Binding a mixed greasy and acidic surface of a DUF6894 protein with a nanobody

The site on this target, a DUF6894 domain-containing protein from an unclassified Bradyrhizobium, posed a problem of mixed chemistry. Hydrophobic side chains from strands and a helix lay among loops rich in glutamate and aspartate. A binder had to cover the greasy surface without stranding the nearby charges away from water or a polar partner.

The target sequence was: MKRYSFDIRGREELALDEEGMMLPSIEAAQREAANSLADLARDMSRGAEMQHLSIEVRNAAGQVAEAHLGWIVRRLQ

The starting nanobody, a VHH of 125 residues, was: QVQLVESGGGSVQAGGSLRLSCAASGTTLSTYRVGWFRQAPGKEREGVAALRADGGRTYYADSVKGRFTVSLDNAKNTVYLQMNSLKPEDTALYYCAATRLPFGQKLFLIVYAYWGQGTQVTVSA

Predicted complex (target, then binder):
Amino acid sequence: MKRYSFDIRGREELALDEEGMMLPSIEAAQREAANSLADLARDMSRGAEMQHLSIEVRNAAGQVAEAHLGWIVRRLQ
Amino acid sequence: QVQLVESGGGSVQAGGSLRLSCAASGTTLSTYRVGWFRQAPGKEREGVAALRADGGRTYYADSVKGRFTVSLDNAKNTVYLQMNSLKPEDTALYYCAATRLPFGQKLFLIVYAYWGQGTQVTVSA
């Protein structure tokens, strides 16, 4: 079990995780970041200006992973 | 479907107290982080207080520490904001918000998915 922190980056904001979570592996942290990013993006889909979100995963030594989700809606006519 | 409804706003003289309520339906708040936010005319919405339902850990903006208390009544599925020693600068539209994200962002708006409609608090000098 290691402590991982999950910072959320939006367009003009970095929301720091000041608590962290105890997880058994970096693979578990990667899954948590991906799942939470998908949930967050679904909840924010109403915002026209938000086209890219990321979650930056840190442990005691520094940043160890990033998850990114972006979308583009293009009008074809 | 999660719905949040604030109540308890009103007008009060400086030094007075108000208690805001945030009643939830469509889910049980016990696994959520619930926050109170406020927006004064011409200002950006700002975080006021937050509570993690799973352990009662609370967070407060510096401007309200010692004056405001956030709490949860699990039986009523309702979060409260007790506001004491109110000042004119506390005048704002107060919002309740909730998130199921398990992370430790305290008062950042970006993490909150569900929002109430707001209740007005007016503090006169």
């Amino acid at each position: 079990m290691k402590r991982y922190s999950f910072d959320i980056r939006g367009r003009e904001e970095l929301a720091l995780d000041e608590e962290g979570m105890m997880l058994p592996s970096i693979e578990a942290a990667q899954r948590e970041a991906a799942n939470s990013l998908a949930d967050l993006a679904r909840d924010m889909s109403r915002g026209a200006e938000m086209q890219h979100l990321s979650i930056e995963v840190r442990n005691a030594a520094g940043q160890v992973a990033e998850a990114h989700l972006g979308w583009i809606v293009r009008r074809l006519q | 479907q999660v719905q949040l409804v604030e109540s308890g706003g009103g007008s009060v003289q400086a030094g007075g107290s108000l208690r805001l309520s945030c009643a939830a339906s469509g889910t049980t708040l016990s696994t959520y982080r619930v926050g109170w936010f406020r927006q004064a005319p011409g200002k950006e919405r700002e975080g006021v207080a937050a509570l993690r339902a799973d352990g009662g850990r609370t967070y407060y903006a510096d401007s309200v520490k010692g004056r405001f208390t956030v709490s949860l009544d699990n039986a009523k599925n309702t979060v409260y904001l007790q506001m004491n020693s109110l000042k004119p600068e506390d005048t704002a539209l107060y919002y309740c918000a909730a998130t199921r994200l398990p992370f430790g962002q305290k008062l950042f708006l970006i993490v909150y998915a569900y929002w109430g409609q707001g209740t007005q608090v007016t503090v006169s000098a």

Residues are numbered sequentially along each chain, not by an antibody scheme. Nothing was tested at the bench: all structures and all effects on binding are a model's predictions.

At the start, the binder worked mainly through CDR3. Its Leu101 lay against the target's helical Ser36 and Leu40, its Phe103 against Phe6, Met21, Glu32 and Ser36, and its Gln105 hydrogen-bonded to the backbone of Phe6 and Ala15. From CDR2, Arg52 and Tyr59 engaged the target's Glu19. In each step, a script made replacements in the parent sequence, meaning the best design up to that point, and the variant was compared with that parent.

1. R57F/L101F/L109M/V111I was level with the parent sequence by the score and was not kept. In CDR2, Phe57 rested on the target's Glu19, which Arg57 had only grazed. In CDR3, Phe101 kept the contacts with Ser36 and Leu40 and also reached the target's strand residue Ile8. Binder position 109 stayed off the target, and position 111 remained at the fringe of Ile8 and Leu40. Elsewhere, the binder's Phe108 gained Ile8 while its Ile110 lost Glu13. Such a tie could hide small gains and losses that cancelled.

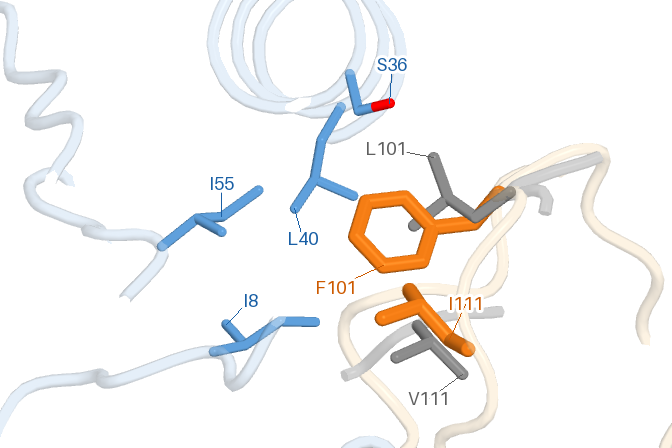
L101F and V111I are shown near target Ile8, Ser36, Leu40 and Ile55, with old side chains in gray, new ones in orange and target residues in blue. Only one of the repeated predictions is pictured each time, with dashes for its possible hydrogen bonds; the text counts only contacts that most of the models share.

2. L101F/I110M proved superior by the score and became the parent sequence. Phe101 again spanned the target's helix and its strand residue Ile8. Further along CDR3, Ile110 had touched the target's Ile8 and Glu13, whereas Met110 lay against Ile8, Met44 and Leu53. The binder's Pro102 also moved from Met21 to Ser36. Both new side chains plausibly covered more hydrophobic surface, but this step alone could not divide the credit.

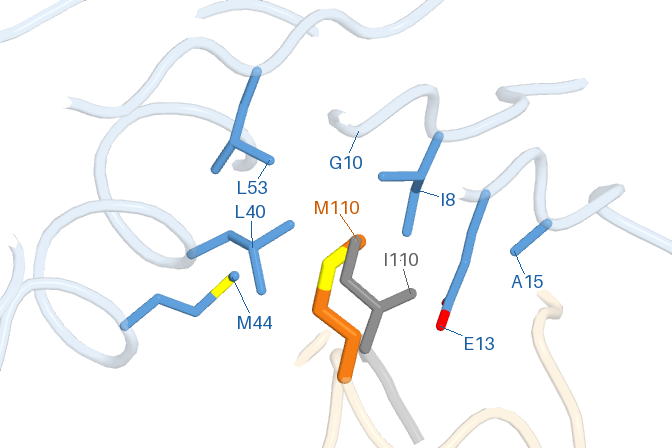
I110M is shown with target Ile8, Glu13, Leu40, Met44 and Leu53.

3. With F108E, the variant was superior by the score, and the replacement was carried forward. In CDR3, Phe108 had lain against the target's loop residues Glu13 and Ala15. Glu108 kept only Ala15 and brought its negative charge near the target's Glu18, which would ordinarily be unfavorable. Nearby, the binder's Met110 traded Met44 for Arg9 and Glu13, and its Ala113 picked up Met44. The gain may have come from this resettling, or from a polar group suiting an exposed position; the glutamate's own contacts did not explain it.

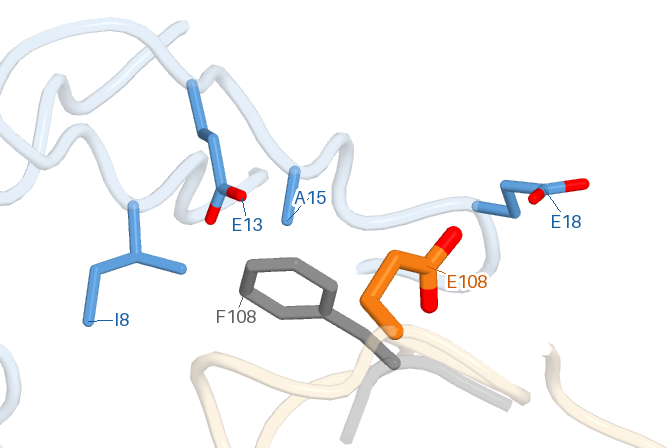
F108E is shown with target Ile8, Glu13, Ala15 and Glu18.

4. A53W left the score essentially unchanged, so the parent sequence stood. Neither alanine nor tryptophan at this CDR2 position made a lasting contact with the target. The large ring apparently had nothing on the target to cover.

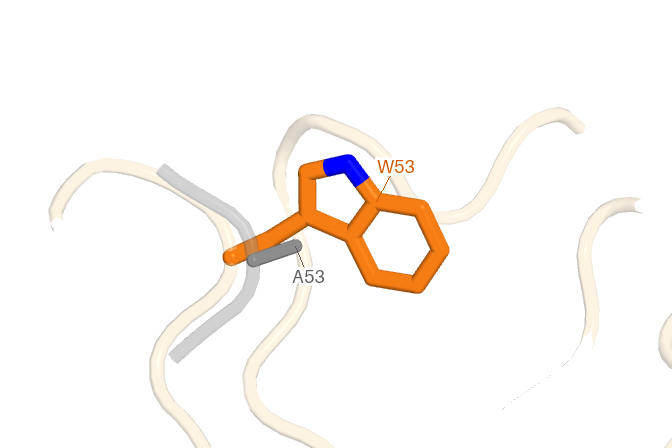
A53W is shown, with no target residue close enough to be drawn.

5. F101L was inferior by the score and was discarded. In the parent sequence, Phe101 by now touched the target's Ile8, Ser36, Leu40 and Ile55. Leucine held the helical pair but lost both strand isoleucines. The binder's Pro102 also lost Ser36, and a new contact between its Val111 and Ile8 did not compensate. This single reversion supported a contribution from Phe101 in step 2, probably because the ring bridged helix and sheet.

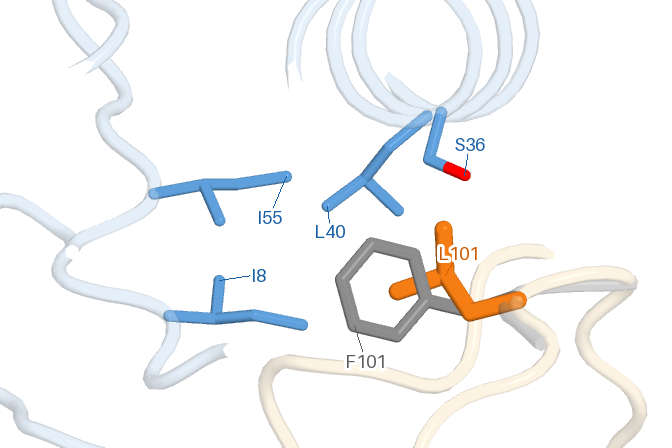
F101L is shown with target Ile8, Ser36, Leu40 and Ile55.

6. By the score, F101L/Q105T/K106E/M110L was greatly inferior, and it was dropped. Leu101 again lost the strand isoleucines. Gln105 had hydrogen-bonded to the target's backbone and lain along Ile8, Ala15, Leu16 and Asp17, but the shorter Thr105 merely brushed Leu16. Reversing the charge at binder position 106 removed a salt bridge to the target's Glu18, while Leu110 exchanged Arg9 for Leu14. Hydrogen bonds from the binder's Tyr59 to Glu19 and Gly104 to Glu18 also vanished. The polar losses probably added to the cost of Leu101, though their shares could not be separated.

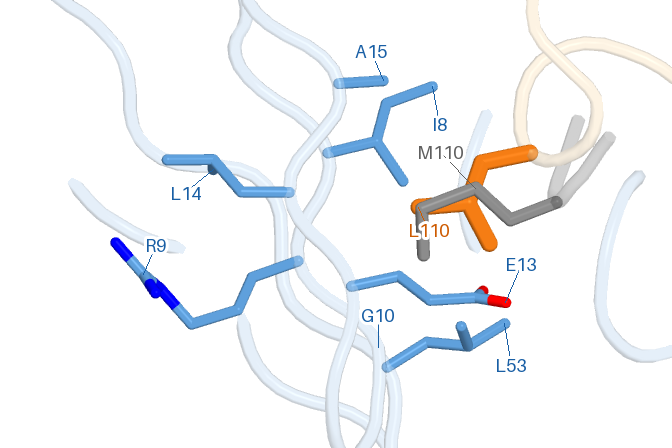
M110L is shown with target Ile8, Arg9, Glu13, Leu14 and Ala15.

7. R52N/A53W/M110I/Y114S came out superior by the score and became the parent sequence. Asn52 gave up the salt bridge that Arg52 had made with the target's Glu19, and Trp53 stayed off the target. Ser114 lost the tyrosine's hydrogen bond and packing with the target's Asp43. Ile110 kept methionine's contacts with Ile8, Arg9 and Glu13, but touched Leu53 instead of Ala15. The binder's Arg57 and Tyr59 also released Glu19, which paired with its Lys106, and Gly104 lost its backbone bond to Glu18. With so much lost, the contacts gave no clear reason for the gain, although a better fit of Ile110 against the sheet was one possibility.

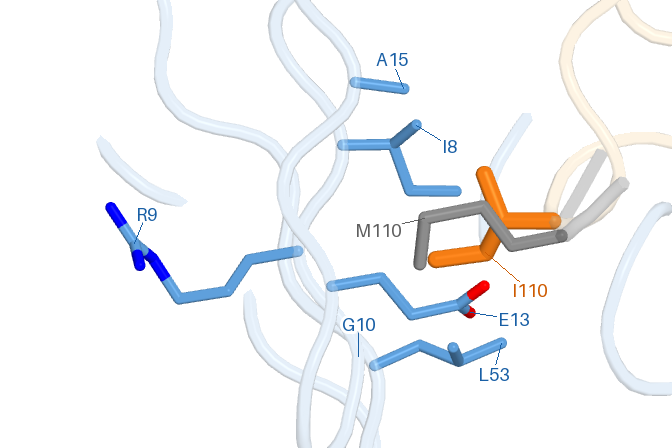
M110I is shown with target Ile8, Arg9, Glu13, Ala15 and Leu53.

8. I110Y was far inferior by the score and was not retained. Ile110 had nestled among the target's Ile8, Arg9, Glu13 and Leu53. Tyrosine lost all of these and touched only Met44, which the binder's Ala113 no longer reached. Since isoleucine and methionine had both been accommodated here, the likely explanation was that this spot accepted an aliphatic chain but not a large, rigid ring.

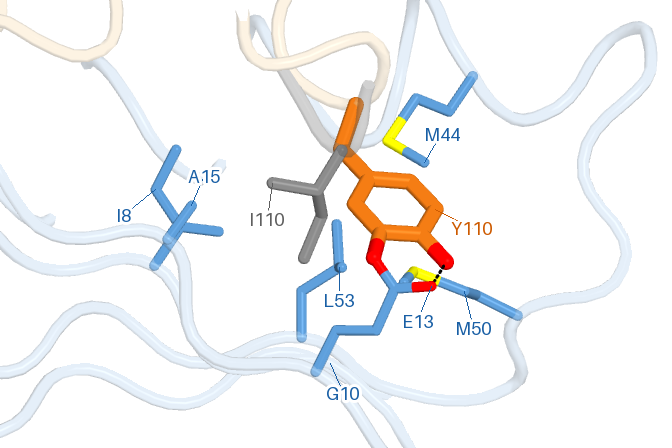
I110Y is shown with target Ile8, Glu13, Met44 and Leu53.

9. F103W/G104E gave a variant far inferior by the score, and it was set aside. Phe103 had been surrounded by the target's Phe6, Met21, Glu32 and Ser36, and Gly104 had hydrogen-bonded to Asp17 through its backbone. The variant could not be placed reliably on the target, so its contacts were unknown. Tryptophan may have been too bulky, or glutamate may have crowded the acidic loop and been repelled by it.

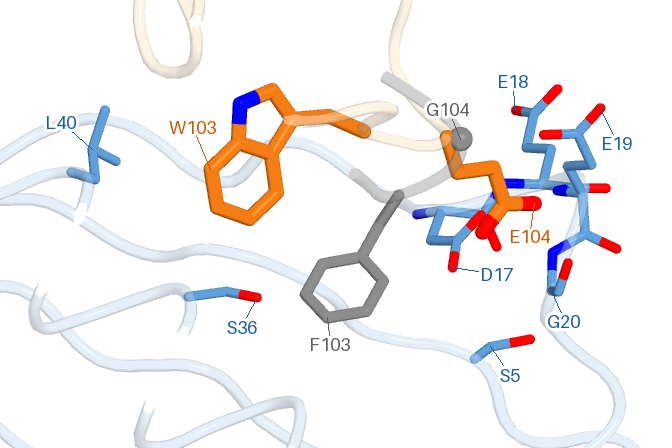
F103W and G104E are shown with the variant laid onto the earlier design's pose, near target Asp17, Glu18, Glu19, Ser36 and Leu40.

10. The score rated P102R/Q105N/E108Y/A113V greatly inferior, leaving the parent sequence in place. Arg102 replaced proline's contact with the target's Ser36 by a salt bridge to Glu32. Asn105, one methylene shorter than glutamine, lost the backbone hydrogen bonds and touched only Leu16 and Asp17. Tyr108 and Val113 kept their predecessors' partners. The binder shifted on the target, its Lys106 losing Glu19 and its Ile110 losing Ile8. The new salt bridge evidently did not offset the disruption.

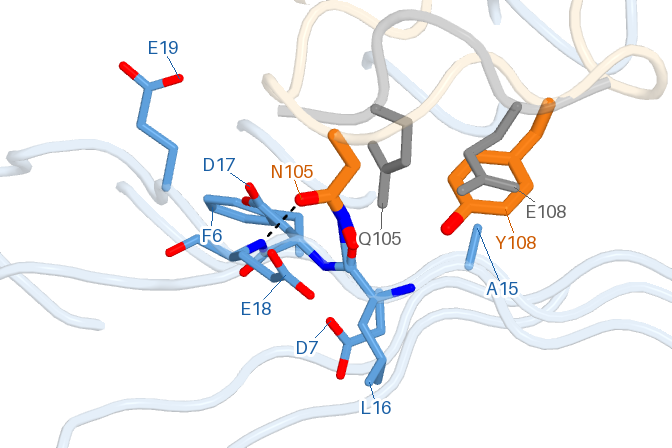
Q105N and E108Y are shown with target Phe6, Ala15, Leu16, Asp17 and Glu18.

11. F101L/E108Y/I110L/S114Y was inferior by a wide margin in the score and was rejected. Leu101 once more lost the target's Ile8 and Ile55, and Leu110 touched Gly10 in place of Leu53. Tyr108 added Leu16, and Tyr114 restored the hydrogen bond to Asp43. The binder's Tyr59 and Gly104 regained their bonds to Glu19 and Glu18, and its Lys106 switched back to Glu18. That these recovered polar contacts did not rescue the variant suggested that hydrophobic fit against the sheet mattered more.

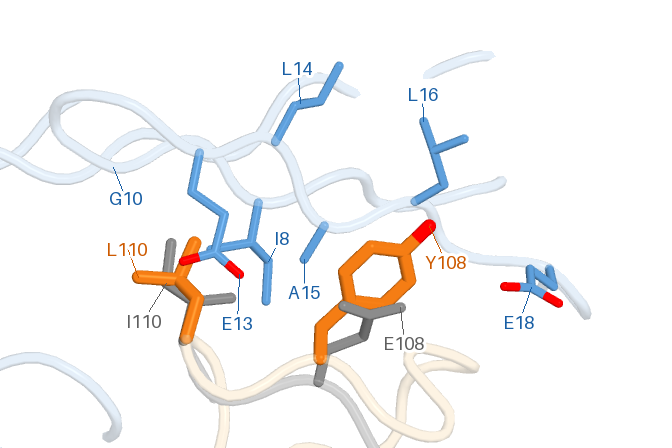
I110L and E108Y are shown with target Ile8, Gly10, Glu13, Ala15 and Leu16.

12. P102I on its own was far inferior by the score, and proline stayed. Pro102 had rested on the target's Ser36, whereas Ile102 touched Met21; the binder's Val111 also gained Ile8. So modest an exchange hardly accounted for the size of the loss. Proline restricts backbone rotation, and it may have held the flanking Phe101 and Phe103 in position.

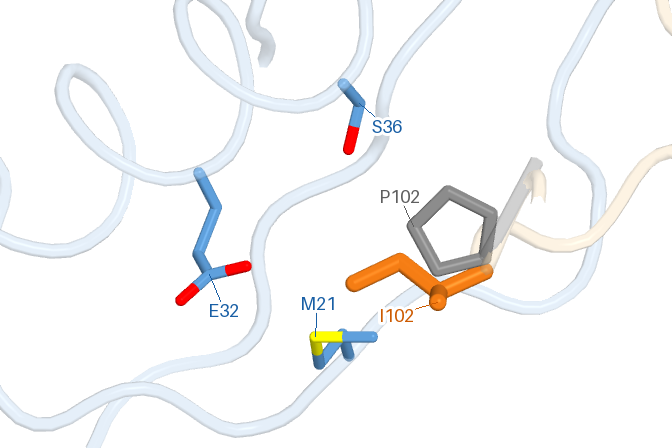
P102I is shown with target Met21, Glu32 and Ser36.

13. R100K/F103L/G104D/A113T was also greatly inferior by the score and was abandoned. In the parent sequence, Arg100 had formed a salt bridge with the target's Asp43, and Ala113 had touched Asp43 and Met44. No trustworthy binding arrangement emerged for the variant. As in step 9, Phe103 and Gly104 had been changed together, with an acid placed beside the target's Asp17. That pair was the natural suspect, but no replacement was isolated.

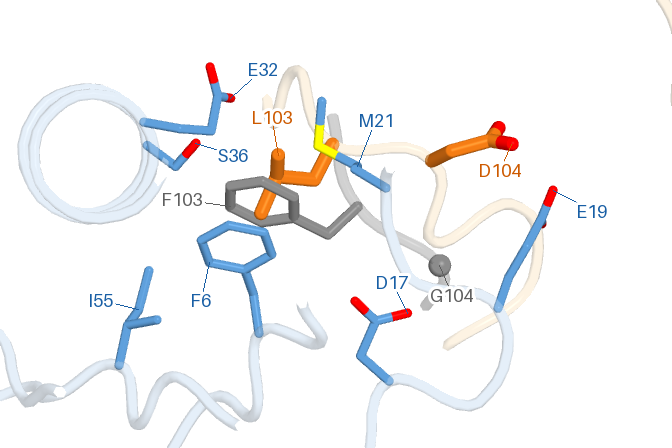
F103L and G104D are shown with target Phe6, Asp17, Met21, Glu32 and Ser36.

14. R100K/F101W roughly tied with the parent sequence by the score and was not adopted. Lys100 only skimmed the target's Asp43, losing arginine's salt bridge but also its unfavorable closeness to the target's Arg42. Trp101 reached the same Ile8, Ser36, Leu40 and Ile55 as phenylalanine. A larger aromatic ring thus seemed tolerable, at least alongside Lys100, and R100K seemed unlikely to have caused the loss in step 13 alone.

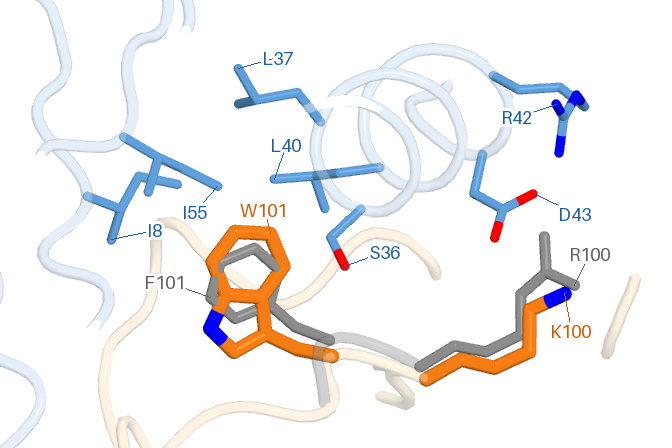
F101W and R100K are shown with target Ile8, Ser36, Leu40, Arg42, Asp43 and Ile55.

15. P102F/F103Q was far inferior by the score and went no further. The model found no dependable placement, so nothing could be said about what replaced the contacts of Pro102 with the target's Ser36, or of Phe103 with Phe6 and Met21. Losing proline had already been costly in step 12, and a polar amide was probably a poor substitute for a ring against those hydrophobic residues.

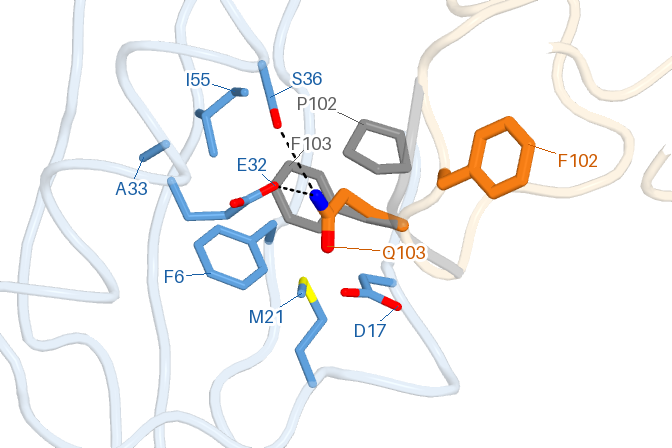
F103Q and P102F are shown with target Phe6, Met21, Glu32 and Ser36.

16. F101M turned out greatly inferior by the score, so phenylalanine remained. Methionine kept the target's Ile8, Ser36 and Leu40 and added Leu37, but lost Ile55. The binder's Pro102 lost Ser36, while its Phe103 gained Ile55 and its Arg100 gained a salt bridge with Asp39. Taken with leucine and tryptophan, this suggested that position 101 needed a flat aromatic side chain reaching Ile55, and that hydrophobicity alone was insufficient.

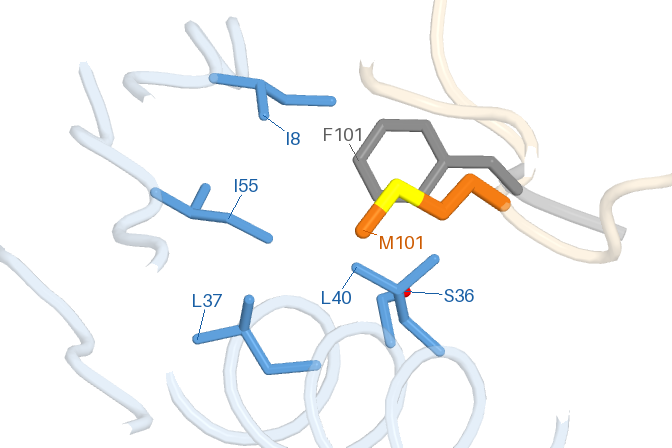
F101M is shown with target Ile8, Ser36, Leu37, Leu40 and Ile55.

The best design overall came from step 7. It differed from the start by R52N/A53W/L101F/F108E/Y114S, with position 110 back at isoleucine. It was far superior to the start by the score, and its interface was modelled with confidence.

Its sequence was: QVQLVESGGGSVQAGGSLRLSCAASGTTLSTYRVGWFRQAPGKEREGVAALNWDGGRTYYADSVKGRFTVSLDNAKNTVYLQMNSLKPEDTALYYCAATRFPFGQKLELIVYASWGQGTQVTVSA

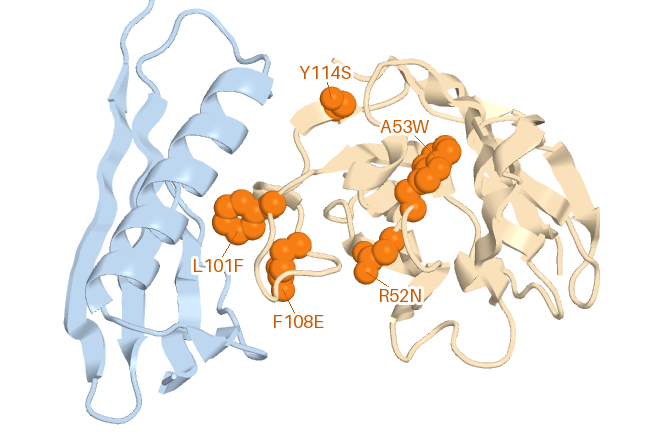
The whole final complex is shown with the target in pale blue, the binder in pale orange and the side chains that differ from the start as orange spheres.

The predictions favored a binder whose CDR3 carried the interface. They favored an aromatic ring at position 101 across the target's Ile8, Ser36, Leu40 and Ile55, proline at 102, and an aliphatic side chain at 110, with isoleucine against Ile8 and Leu53 in the best design. Glutamate was preferred to phenylalanine at 108. Phe103 against the target's Phe6 and Met21, Gly104 beside Asp17, Gln105 reaching the backbone and Lys106 facing the acidic loop all appeared worth keeping, though each was changed only in combination. The CDR2 contacts with the target's Glu19 and the bond from Tyr114 to Asp43 appeared dispensable. The predictions argued against leucine or methionine at binder position 101, tyrosine at 110 and loss of the proline, and, less certainly, against an acid at 104 or 106 or a shorter side chain at 105.